User: What surface does this antibody Fv cover on its target, a putative restriction endonuclease domain-containing protein from Roseateles?

Target: MAYPQTTKQCMTSDEFLAWSSDDGLRYELIDGQTIVMQTPIDRHQTVMGNIWLACRQHLKDTACTAYMALDVRVDDANCLVPDVFVTCGREDKATPRGKTHVPLVVEVLSPSTAAFDRNGKFARYRRLPALCEYMLVDVERLSTEVHRRCPDGAWEVLRHSAADIVELMSIDLQLRGDLIFADLERAA

Starting design: VH: QVQLVQSGAEVKKPGASVKVSCKASGYTFTDYAIHWVRQAPGQGLEWMGYIQPGDGETSYHQNFKDRVTMTRDTSISTAYMELSRLRSDDTAVYYCARLDTVKRTTYGMGIWGQGTTVTVSS VL: DIVMSQSPSSLSASVGDRVTITCKSSQSEEYAPAAAMYFAWYQQKPGKSPKLLIYWAKRLHSGVPDRFSGSGSGTDFTLTISSLQPEDFATYYCQQGFGVFTFGQGTKLEIK

Structure prediction before any mutation:
Amino acid sequence: MAYPQTTKQCMTSDEFLAWSSDDGLRYELIDGQTIVMQTPIDRHQTVMGNIWLACRQHLKDTACTAYMALDVRVDDANCLVPDVFVTCGREDKATPRGKTHVPLVVEVLSPSTAAFDRNGKFARYRRLPALCEYMLVDVERLSTEVHRRCPDGAWEVLRHSAADIVELMSIDLQLRGDLIFADLERAA
Amino acid sequence: QVQLVQSGAEVKKPGASVKVSCKASGYTFTDYAIHWVRQAPGQGLEWMGYIQPGDGETSYHQNFKDRVTMTRDTSISTAYMELSRLRSDDTAVYYCARLDTVKRTTYGMGIWGQGTTVTVSS
Amino acid sequence: DIVMSQSPSSLSASVGDRVTITCKSSQSEEYAPAAAMYFAWYQQKPGKSPKLLIYWAKRLHSGVPDRFSGSGSGTDFTLTISSLQPEDFATYYCQQGFGVFTFGQGTKLEIK
Repeated sequence: MAYPQTTKQCMTSDEFLAWSSDDGLRYELIDGQTIVMQTPIDRHQTVMGNIWLACRQHLKDTACTAYMALDVRVDDANCLVPDVFVTCGREDKATPRGKTHVPLVVEVLSPSTAAFDRNGKFARYRRLPALCEYMLVDVERLSTEVHRRCPDGAWEVLRHSAADIVELMSIDLQLRGDLIFADLERAA
Repeated sequence: QVQLVQSGAEVKKPGASVKVSCKASGYTFTDYAIHWVRQAPGQGLEWMGYIQPGDGETSYHQNFKDRVTMTRDTSISTAYMELSRLRSDDTAVYYCARLDTVKRTTYGMGIWGQGTTVTVSS
Repeated sequence: DIVMSQSPSSLSASVGDRVTITCKSSQSEEYAPAAAMYFAWYQQKPGKSPKLLIYWAKRLHSGVPDRFSGSGSGTDFTLTISSLQPEDFATYYCQQGFGVFTFGQGTKLEIK
């Protein structure tokens, strides 16, 4: 399912990043259209937190930082908010919103957003020049897939079950499946 | 078996163009970029660019971008490199190459053509 | 574009020696974690196509003897041959690339 609503028309990314909605809602910018972000549920937040914490601990004392709930500036019409991402750019340290040097993006799927995350968002994230890996996490099936950019522009897909180790080569991290899916509420 | 087979040696005069072919076999041609790398006599390897055969997108090294054109014909699994306005210092062996991916993590050029010698002399 | 500087340009050694070749990238250190992902070493003998030895800075390509090893991250990378064999006398190239690719100038390894 695509994002169901817009509140403003035809914004640029610069306008969006300077904009304050004053309504308490969070937004993404997709092809110049502001889209209200969905509120996550506990299972999604647990997985996002598990991945963010693992990345944050691994990246301690490096030039890289893992974030949640922060804008990534893809191009002049697209500012997306990944569930988890990593930036390693020195210029990004001076840029509070709209990070641009993003080697890793993680999206935790929900039934309502899964198709767009697999296709529409990925197509936009691929425009990021530094993007090496795009990870999709399915909390219902307890599975992951990692799309990895080959150095000559091709993309490969690596699929993992809940027990597998997920290699995040862009940050040199081996991420255990039992850590990704730890402490989930209501069945696993 | 994965294989890249190049066209034969060429002798050209300065100012001419050369078009070298690279025929791929043993894999799905559109899944892998074809890189072109040259080596002048006694010199090192010089990357020229690549083409993605699926959509025809290219990336060229700055030194060649005004003179090189890379194309492909997917119906015969063949990539081409054309270098125009040849100079004597374009005399070199020209290689095509491909990443040697087993599905996972080989991001180096492990599959090479045999090379095509291009001689540019008056 | 990235410049790859190899050291030394040439080297004389005997069978059984330990050999180290270095490669320095002009790429900014802020891209350091991903830099190793796209870094490779090649061997080339006269009249032959280059042969991939090491990819992702440290992983041996299929069929490469374990006397070869790679290390490094960020801007500084090293190829080591732990006990030199007669078939190892060749020219060695580093290479890095993401969208645009660059080879080092080469290191010629000769019999002493």

Model: It covers the target's Pro151–Asp152 loop and nearby strands. Heavy-chain Ala33, His35, Tyr50, Gln52 and Leu99 surround Asp152, while the light chain reaches from Pro151 across the target's Cys132 and Met169. Numbering is sequential along each chain. Every structure here, and every gain, loss or tie, is computed rather than measured. Each round is compared with the parent sequence, the best design so far.

User: Is it true that light-chain Met37→Tyr with Gly97→Met would leave binding unaffected?

Model: No, predicted binding drops. Met37 rests against the target's Cys132, Arg148 and Met169, and Gly97 grazes its Pro151. The variant cannot be placed reliably. Added bulk may crowd the interface, but neither edit can be singled out.

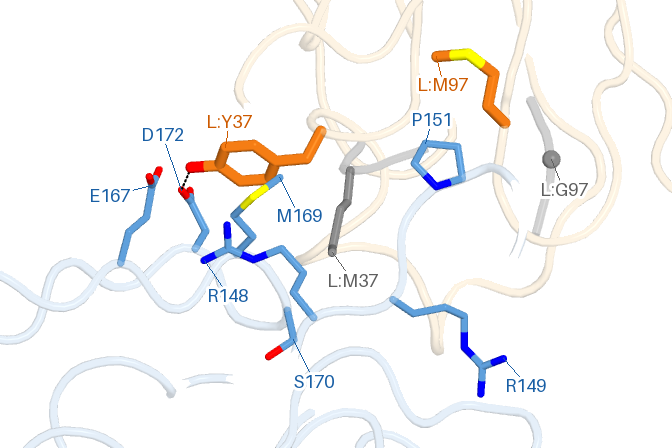
Light-chain Met37→Tyr and Gly97→Met are shown near target Arg148, Pro151 and Met169, with old side chains gray, new ones orange and target residues blue. These views use one predicted model apiece and draw its polar contacts as dashes; the description keeps to bonds found in a majority of the models.

User: What happens to binding in the light-chain Phe101→Glu variant?

Model: It likely goes down. The phenylalanine lies against target Pro151 and Asp152, and with glutamate no dependable arrangement emerges. A negative charge beside Asp152 is plausibly repelled.

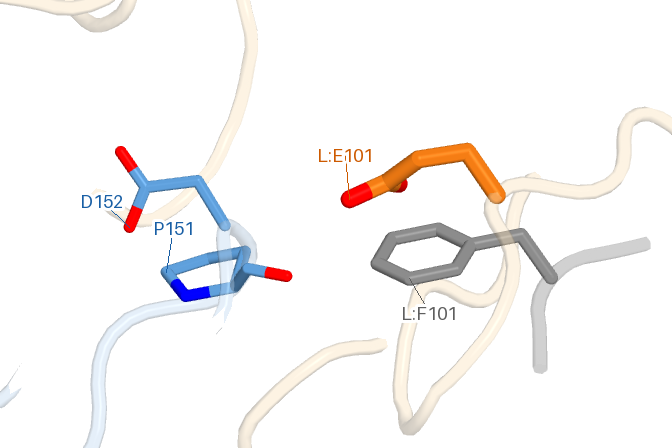
Light-chain Phe101→Glu is shown with target Pro151 and Asp152.

User: Say whether heavy-chain Thr105→Ser hurts or helps binding.

Model: It helps, by prediction, and joins the parent sequence. Threonine only brushes target Arg148 and Glu167, and serine, a methyl group smaller, makes no lasting contact, so the contacts do not explain the gain.

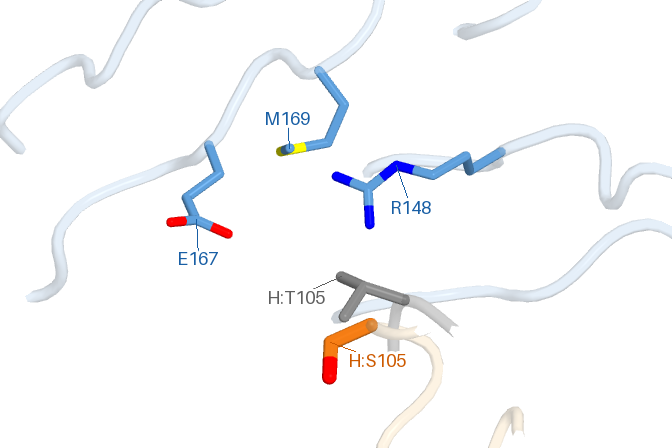
Heavy-chain Thr105→Ser is shown with target Arg148, Glu167 and Met169.

User: Would light-chain Pro33→Asp with Phe98→Gly be a gain or a loss?

Model: A large predicted loss. In the current parent sequence, Pro33 touches target Cys88 and Pro103, and Phe98 leans on target Arg149. The variant has no trustworthy placement. The new charge, the missing ring or a looser backbone could each contribute.

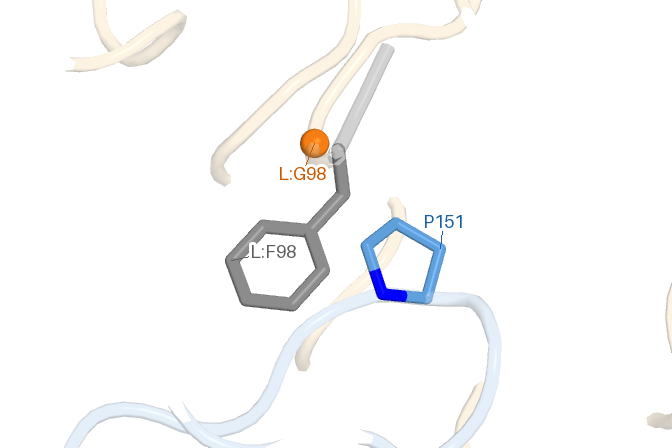
Light-chain Phe98→Gly is shown with target Pro151, the old binder overlaid on the new pose.

User: Does light-chain Pro33→Phe favour binding or disfavour it?

Model: It favours modelled binding and is carried forward. The position leaves target Cys88 and Pro103 for Leu59, Cys64, Ser170, Ile171 and Asp172, a partly hydrophobic patch that probably suits an aromatic ring. The backbone of light-chain Glu30 also gains a hydrogen bond to target His101.

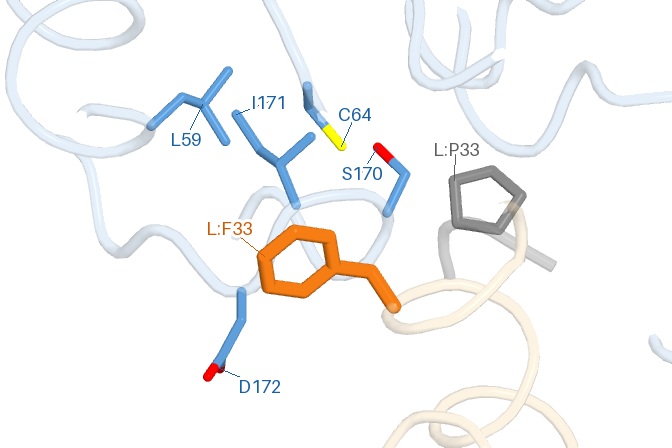
Light-chain Pro33→Phe is shown with target Leu59, Cys64 and Ile171, the old binder overlaid on the new pose.

User: What happens to affinity when heavy-chain Leu99→Lys is introduced?

Model: Predicted affinity falls sharply. Leucine sits against target Pro151 and Asp152, whereas lysine yields no credible complex. Although lysine might pair with Asp152, burying its charge probably costs more than that would return.

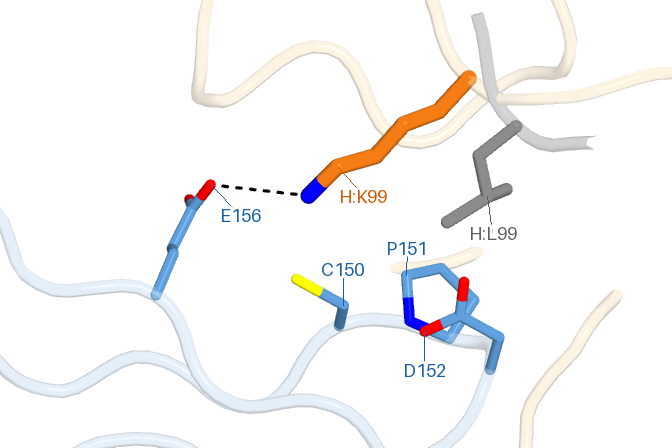
Heavy-chain Leu99→Lys is shown with target Pro151, Asp152 and Glu156.

User: Is it true that heavy-chain Tyr107→Phe would leave binding unaffected?

Model: No, computed binding drops steeply. Tyrosine lies along target Arg148, Cys150, Pro151 and Glu156 and hydrogen-bonds to Glu156. Phenylalanine keeps only Pro151, and contacts shift elsewhere in both chains. The residues differ by just a hydroxyl, suggesting that its bond anchors the whole ring.

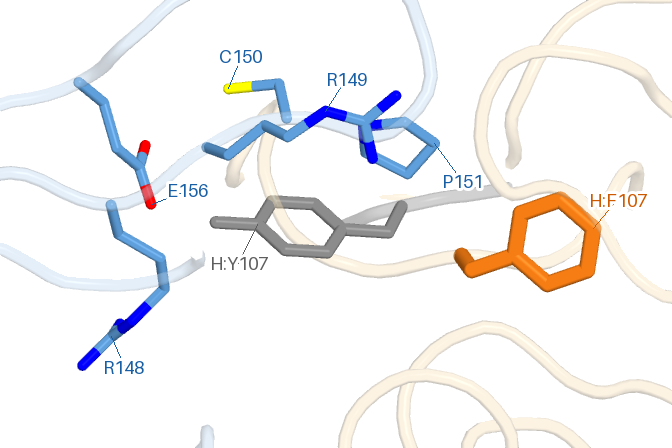
Heavy-chain Tyr107→Phe is shown with target Arg148, Pro151 and Glu156.

User: What happens to binding in the light-chain Phe101→Tyr variant?

Model: It likely goes down. Tyrosine still touches target Pro151 and adds hydrogen bonds to the backbone of Pro151 and Asp152, but gives up the packing against Asp152. Light-chain Arg59 also loses target Met169. The new bonds may not repay the cost of stripping water from the hydroxyl.

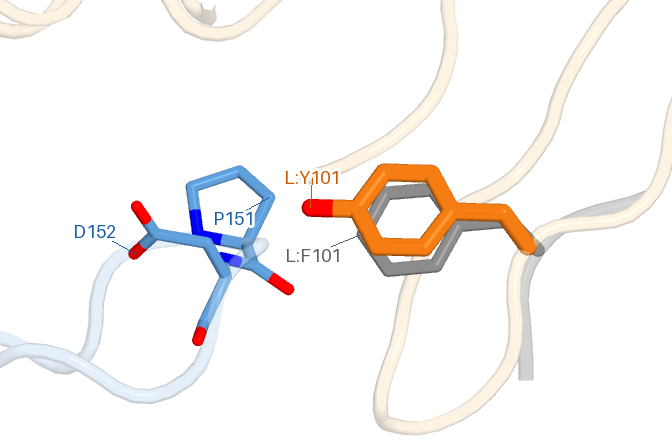
Light-chain Phe101→Tyr is shown with target Pro151 and Asp152.

User: Say whether heavy-chain Ser105→Arg hurts or helps binding.

Model: Neither, by prediction, so serine stays. Serine now skims target Arg148, Glu156 and Leu158. Arginine rests on Leu158 and forms a salt bridge with target Glu167, but also approaches the positive Arg148, so attraction and repulsion may cancel.

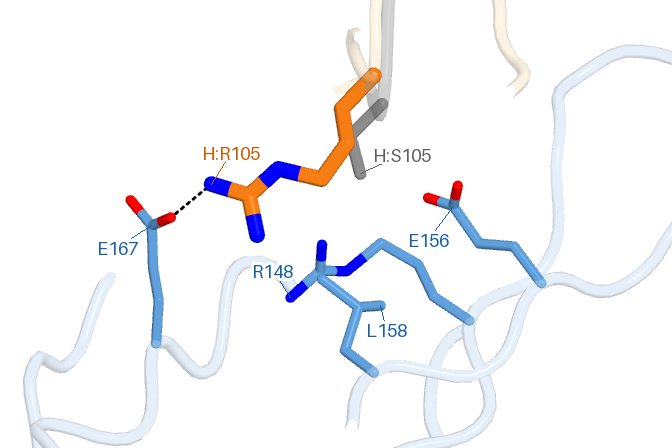
Heavy-chain Ser105→Arg is shown with target Arg148, Leu158 and Glu167.

User: Would heavy-chain Ala33→Gln be a gain or a loss?

Model: A large computed loss. Alanine's methyl group meets target Asp152, and with glutamine the binder's position becomes uncertain. There is probably no room for a longer side chain in the cluster around that aspartate.

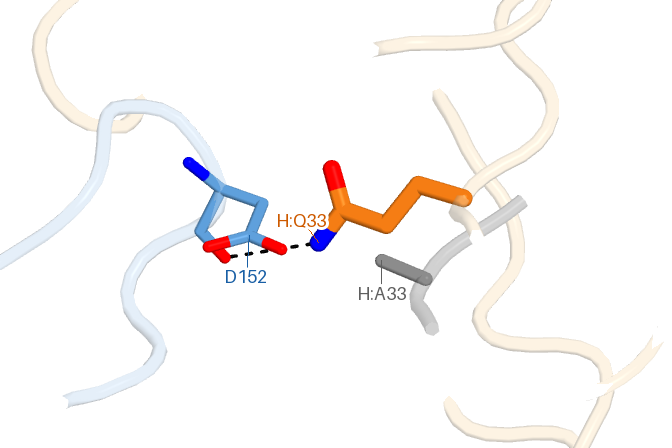
Heavy-chain Ala33→Gln is shown with target Asp152.

User: Does light-chain Phe101→Pro favour binding or disfavour it?

Model: Neither, it seems from the prediction, and phenylalanine stays. Proline gives up steady contact with target Pro151 and Asp152, and light-chain Arg59 loses target Met169. Perhaps in compensation, heavy-chain Tyr107 gains Met169 and light-chain Trp56 gains target Glu167. The ring appears dispensable, so glutamate and tyrosine may suffer from their polar groups.

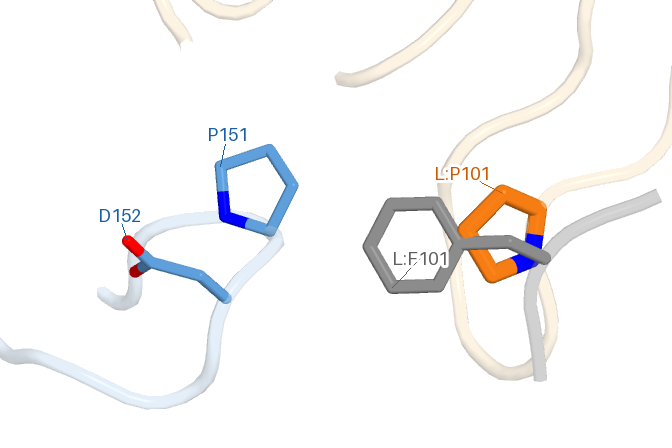
Light-chain Phe101→Pro is shown with target Pro151 and Asp152.

User: What happens to affinity when light-chain Phe33→Trp is introduced?

Model: Modelled affinity falls. Tryptophan leaves the target patch around Leu59, Cys64 and Ile171 and touches only Cys88, suggesting it is too big to fit. Light-chain Glu30 also loses its packing against target Arg90 and its bond to His101, and heavy-chain Tyr107 loses packing against target Glu156.

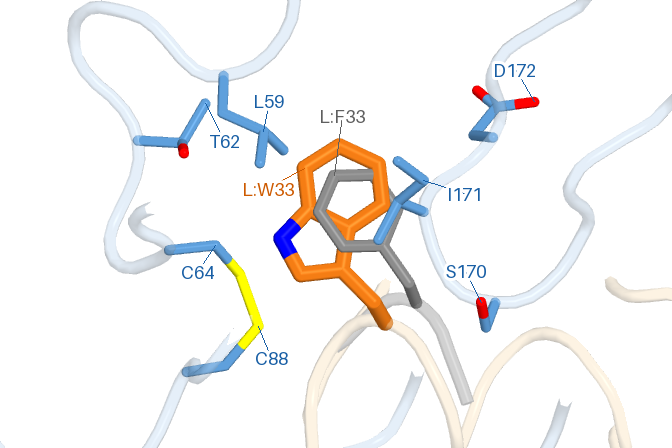
Light-chain Phe33→Trp is shown with target Leu59, Cys64, Cys88 and Ile171.

User: Is it true that light-chain Tyr38→Leu would leave binding unaffected?

Model: No, binding is expected to drop greatly. Tyrosine presses against target Cys132 and Pro151 and hydrogen-bonds to the backbone of Arg149. The leucine variant has no reliable placement, plausibly because it lacks both the reach and the hydroxyl.

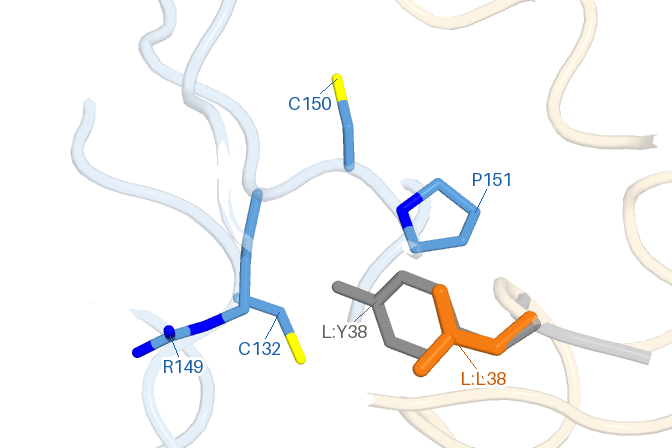
Light-chain Tyr38→Leu is shown with target Cys132, Arg149 and Pro151.

User: What happens to binding in the variant with light-chain Met37→Ser and Gly99→Glu?

Model: It likely goes far down. Serine still touches target Met169 and bonds to its backbone, but loses methionine's contacts with Cys132 and Arg148. Gly99 has no stable contact in the parent sequence, while glutamate makes a backbone-to-backbone hydrogen bond with target Pro151. Light-chain Arg59 loses Met169. Lost packing or the new charge could be responsible, and this round cannot separate them.

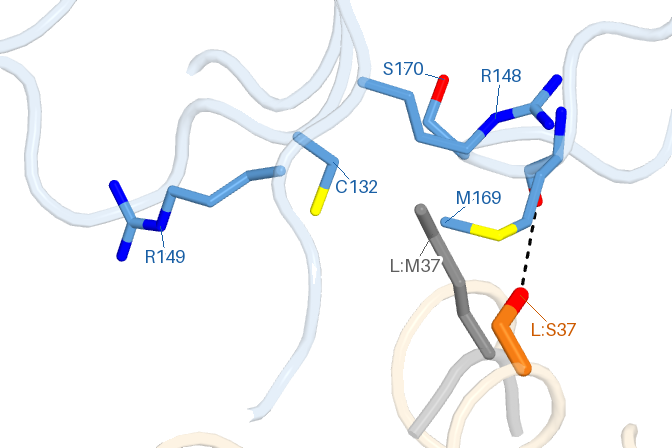
Light-chain Met37→Ser is shown with target Cys132, Arg148 and Met169.

User: Say whether heavy-chain Leu99→Phe hurts or helps binding.

Model: It hurts badly in the prediction. Leucine meets both target Pro151 and Asp152, while phenylalanine meets only Pro151. Together with the lysine result, this suggests that the site needs leucine's shape as well as its nonpolar character.

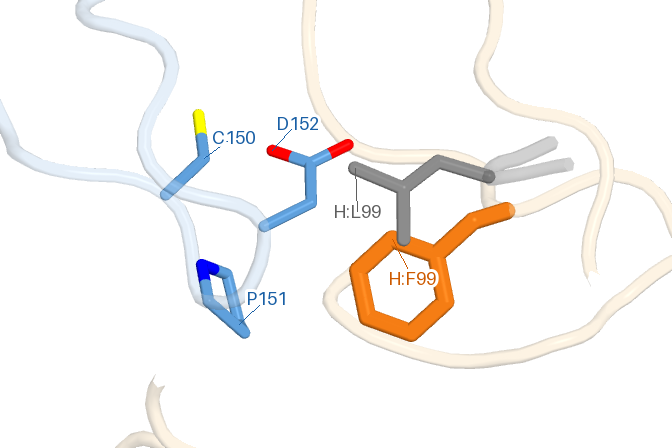
Heavy-chain Leu99→Phe is shown with target Cys150, Pro151 and Asp152.

User: Would light-chain Glu30→Asp with Ala36→Lys be a gain or a loss?

Model: A predicted gain, and both enter the parent sequence. Aspartate keeps glutamate's contacts with target Gly89, Arg90 and His101 and adds a salt bridge to Arg90. Lysine bridges to target Asp172, where alanine has no regular partner. Heavy-chain Ser105 gains a hydrogen bond to target Arg148, and target Met169 trades light-chain Arg59 for heavy-chain Tyr107. Charge pairing probably helps, though neither edit can be credited alone.

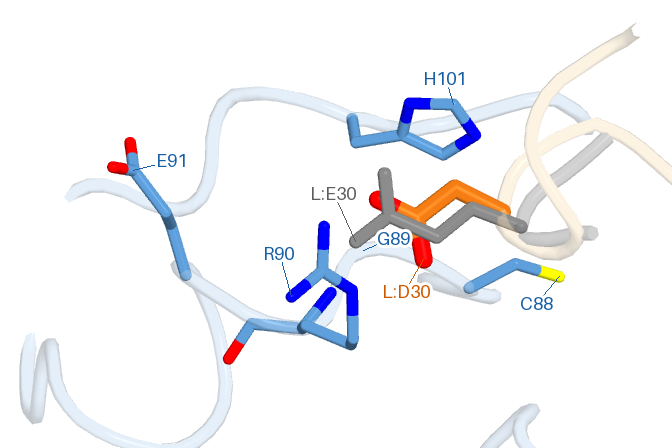
Light-chain Glu30→Asp is shown with target Gly89, Arg90 and His101.

User: Does heavy-chain Asp100→Ala favour binding or disfavour it?

Model: It favours computed binding and is kept. Neither residue consistently touches the target, but heavy-chain Val102 now reaches target Cys150. The effect is presumably indirect, perhaps through the heavy-chain loop settling differently without the charge.

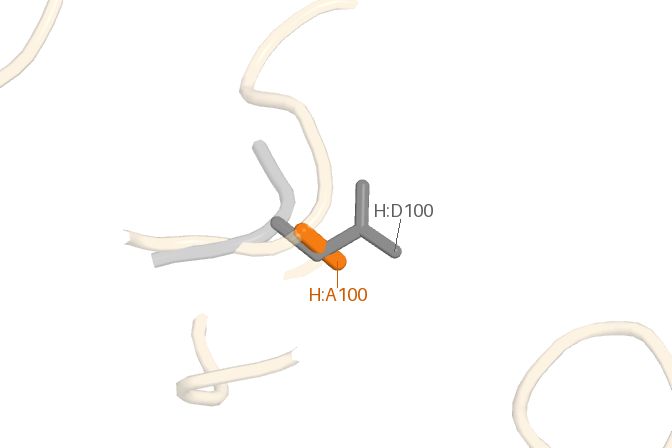
Heavy-chain Asp100→Ala is shown, with no target residue near enough to draw.

User: Which design is best overall?

Model: The one carrying heavy-chain Asp100→Ala and Thr105→Ser with light-chain Glu30→Asp, Pro33→Phe and Ala36→Lys. It is predicted to bind far better than the starting design, and its interface is modelled with confidence.

Final design: VH: QVQLVQSGAEVKKPGASVKVSCKASGYTFTDYAIHWVRQAPGQGLEWMGYIQPGDGETSYHQNFKDRVTMTRDTSISTAYMELSRLRSDDTAVYYCARLATVKRSTYGMGIWGQGTTVTVSS VL: DIVMSQSPSSLSASVGDRVTITCKSSQSEDYAFAAKMYFAWYQQKPGKSPKLLIYWAKRLHSGVPDRFSGSGSGTDFTLTISSLQPEDFATYYCQQGFGVFTFGQGTKLEIK

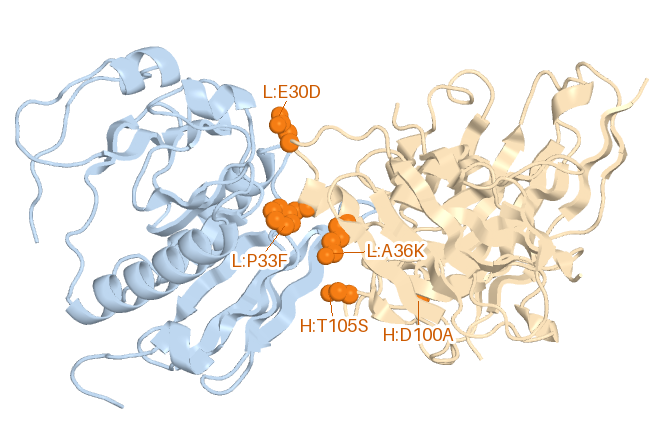
The whole final complex is shown with the target pale blue, the binder pale orange and side chains that differ from the start as orange spheres.

User: What does this target want from a binder?

Model: The predictions favour a close fit around the target's Pro151–Asp152 loop: a small heavy-chain Ala33, an aliphatic heavy-chain Leu99, and a nonpolar residue at light-chain 101. Heavy-chain His35, Tyr50 and Gln52 hydrogen-bond to Asp152, though no round tests them. Tyrosines are favoured at heavy-chain 107 and light-chain 38, where they combine packing with hydrogen bonds to target Glu156 and the Arg149 backbone, respectively.

Farther out, the predictions favour light-chain Phe33 on the target's Leu59, Cys64 and Ile171 patch, and small, uncharged residues at heavy-chain 100 and 105, although arginine is tolerated at 105. Light-chain Asp30 and Lys36 are favoured as a pair, opposite target Arg90 and Asp172. Light-chain Met37 seems worth keeping, but it is only ever changed alongside another residue.

They disfavour extra bulk or charge beside the central loop, tryptophan at light-chain 33, and replacing either anchoring tyrosine with a residue that cannot hydrogen-bond. A new hydrogen bond or salt bridge does not by itself improve predicted binding, particularly when it costs packing or brings like charges together.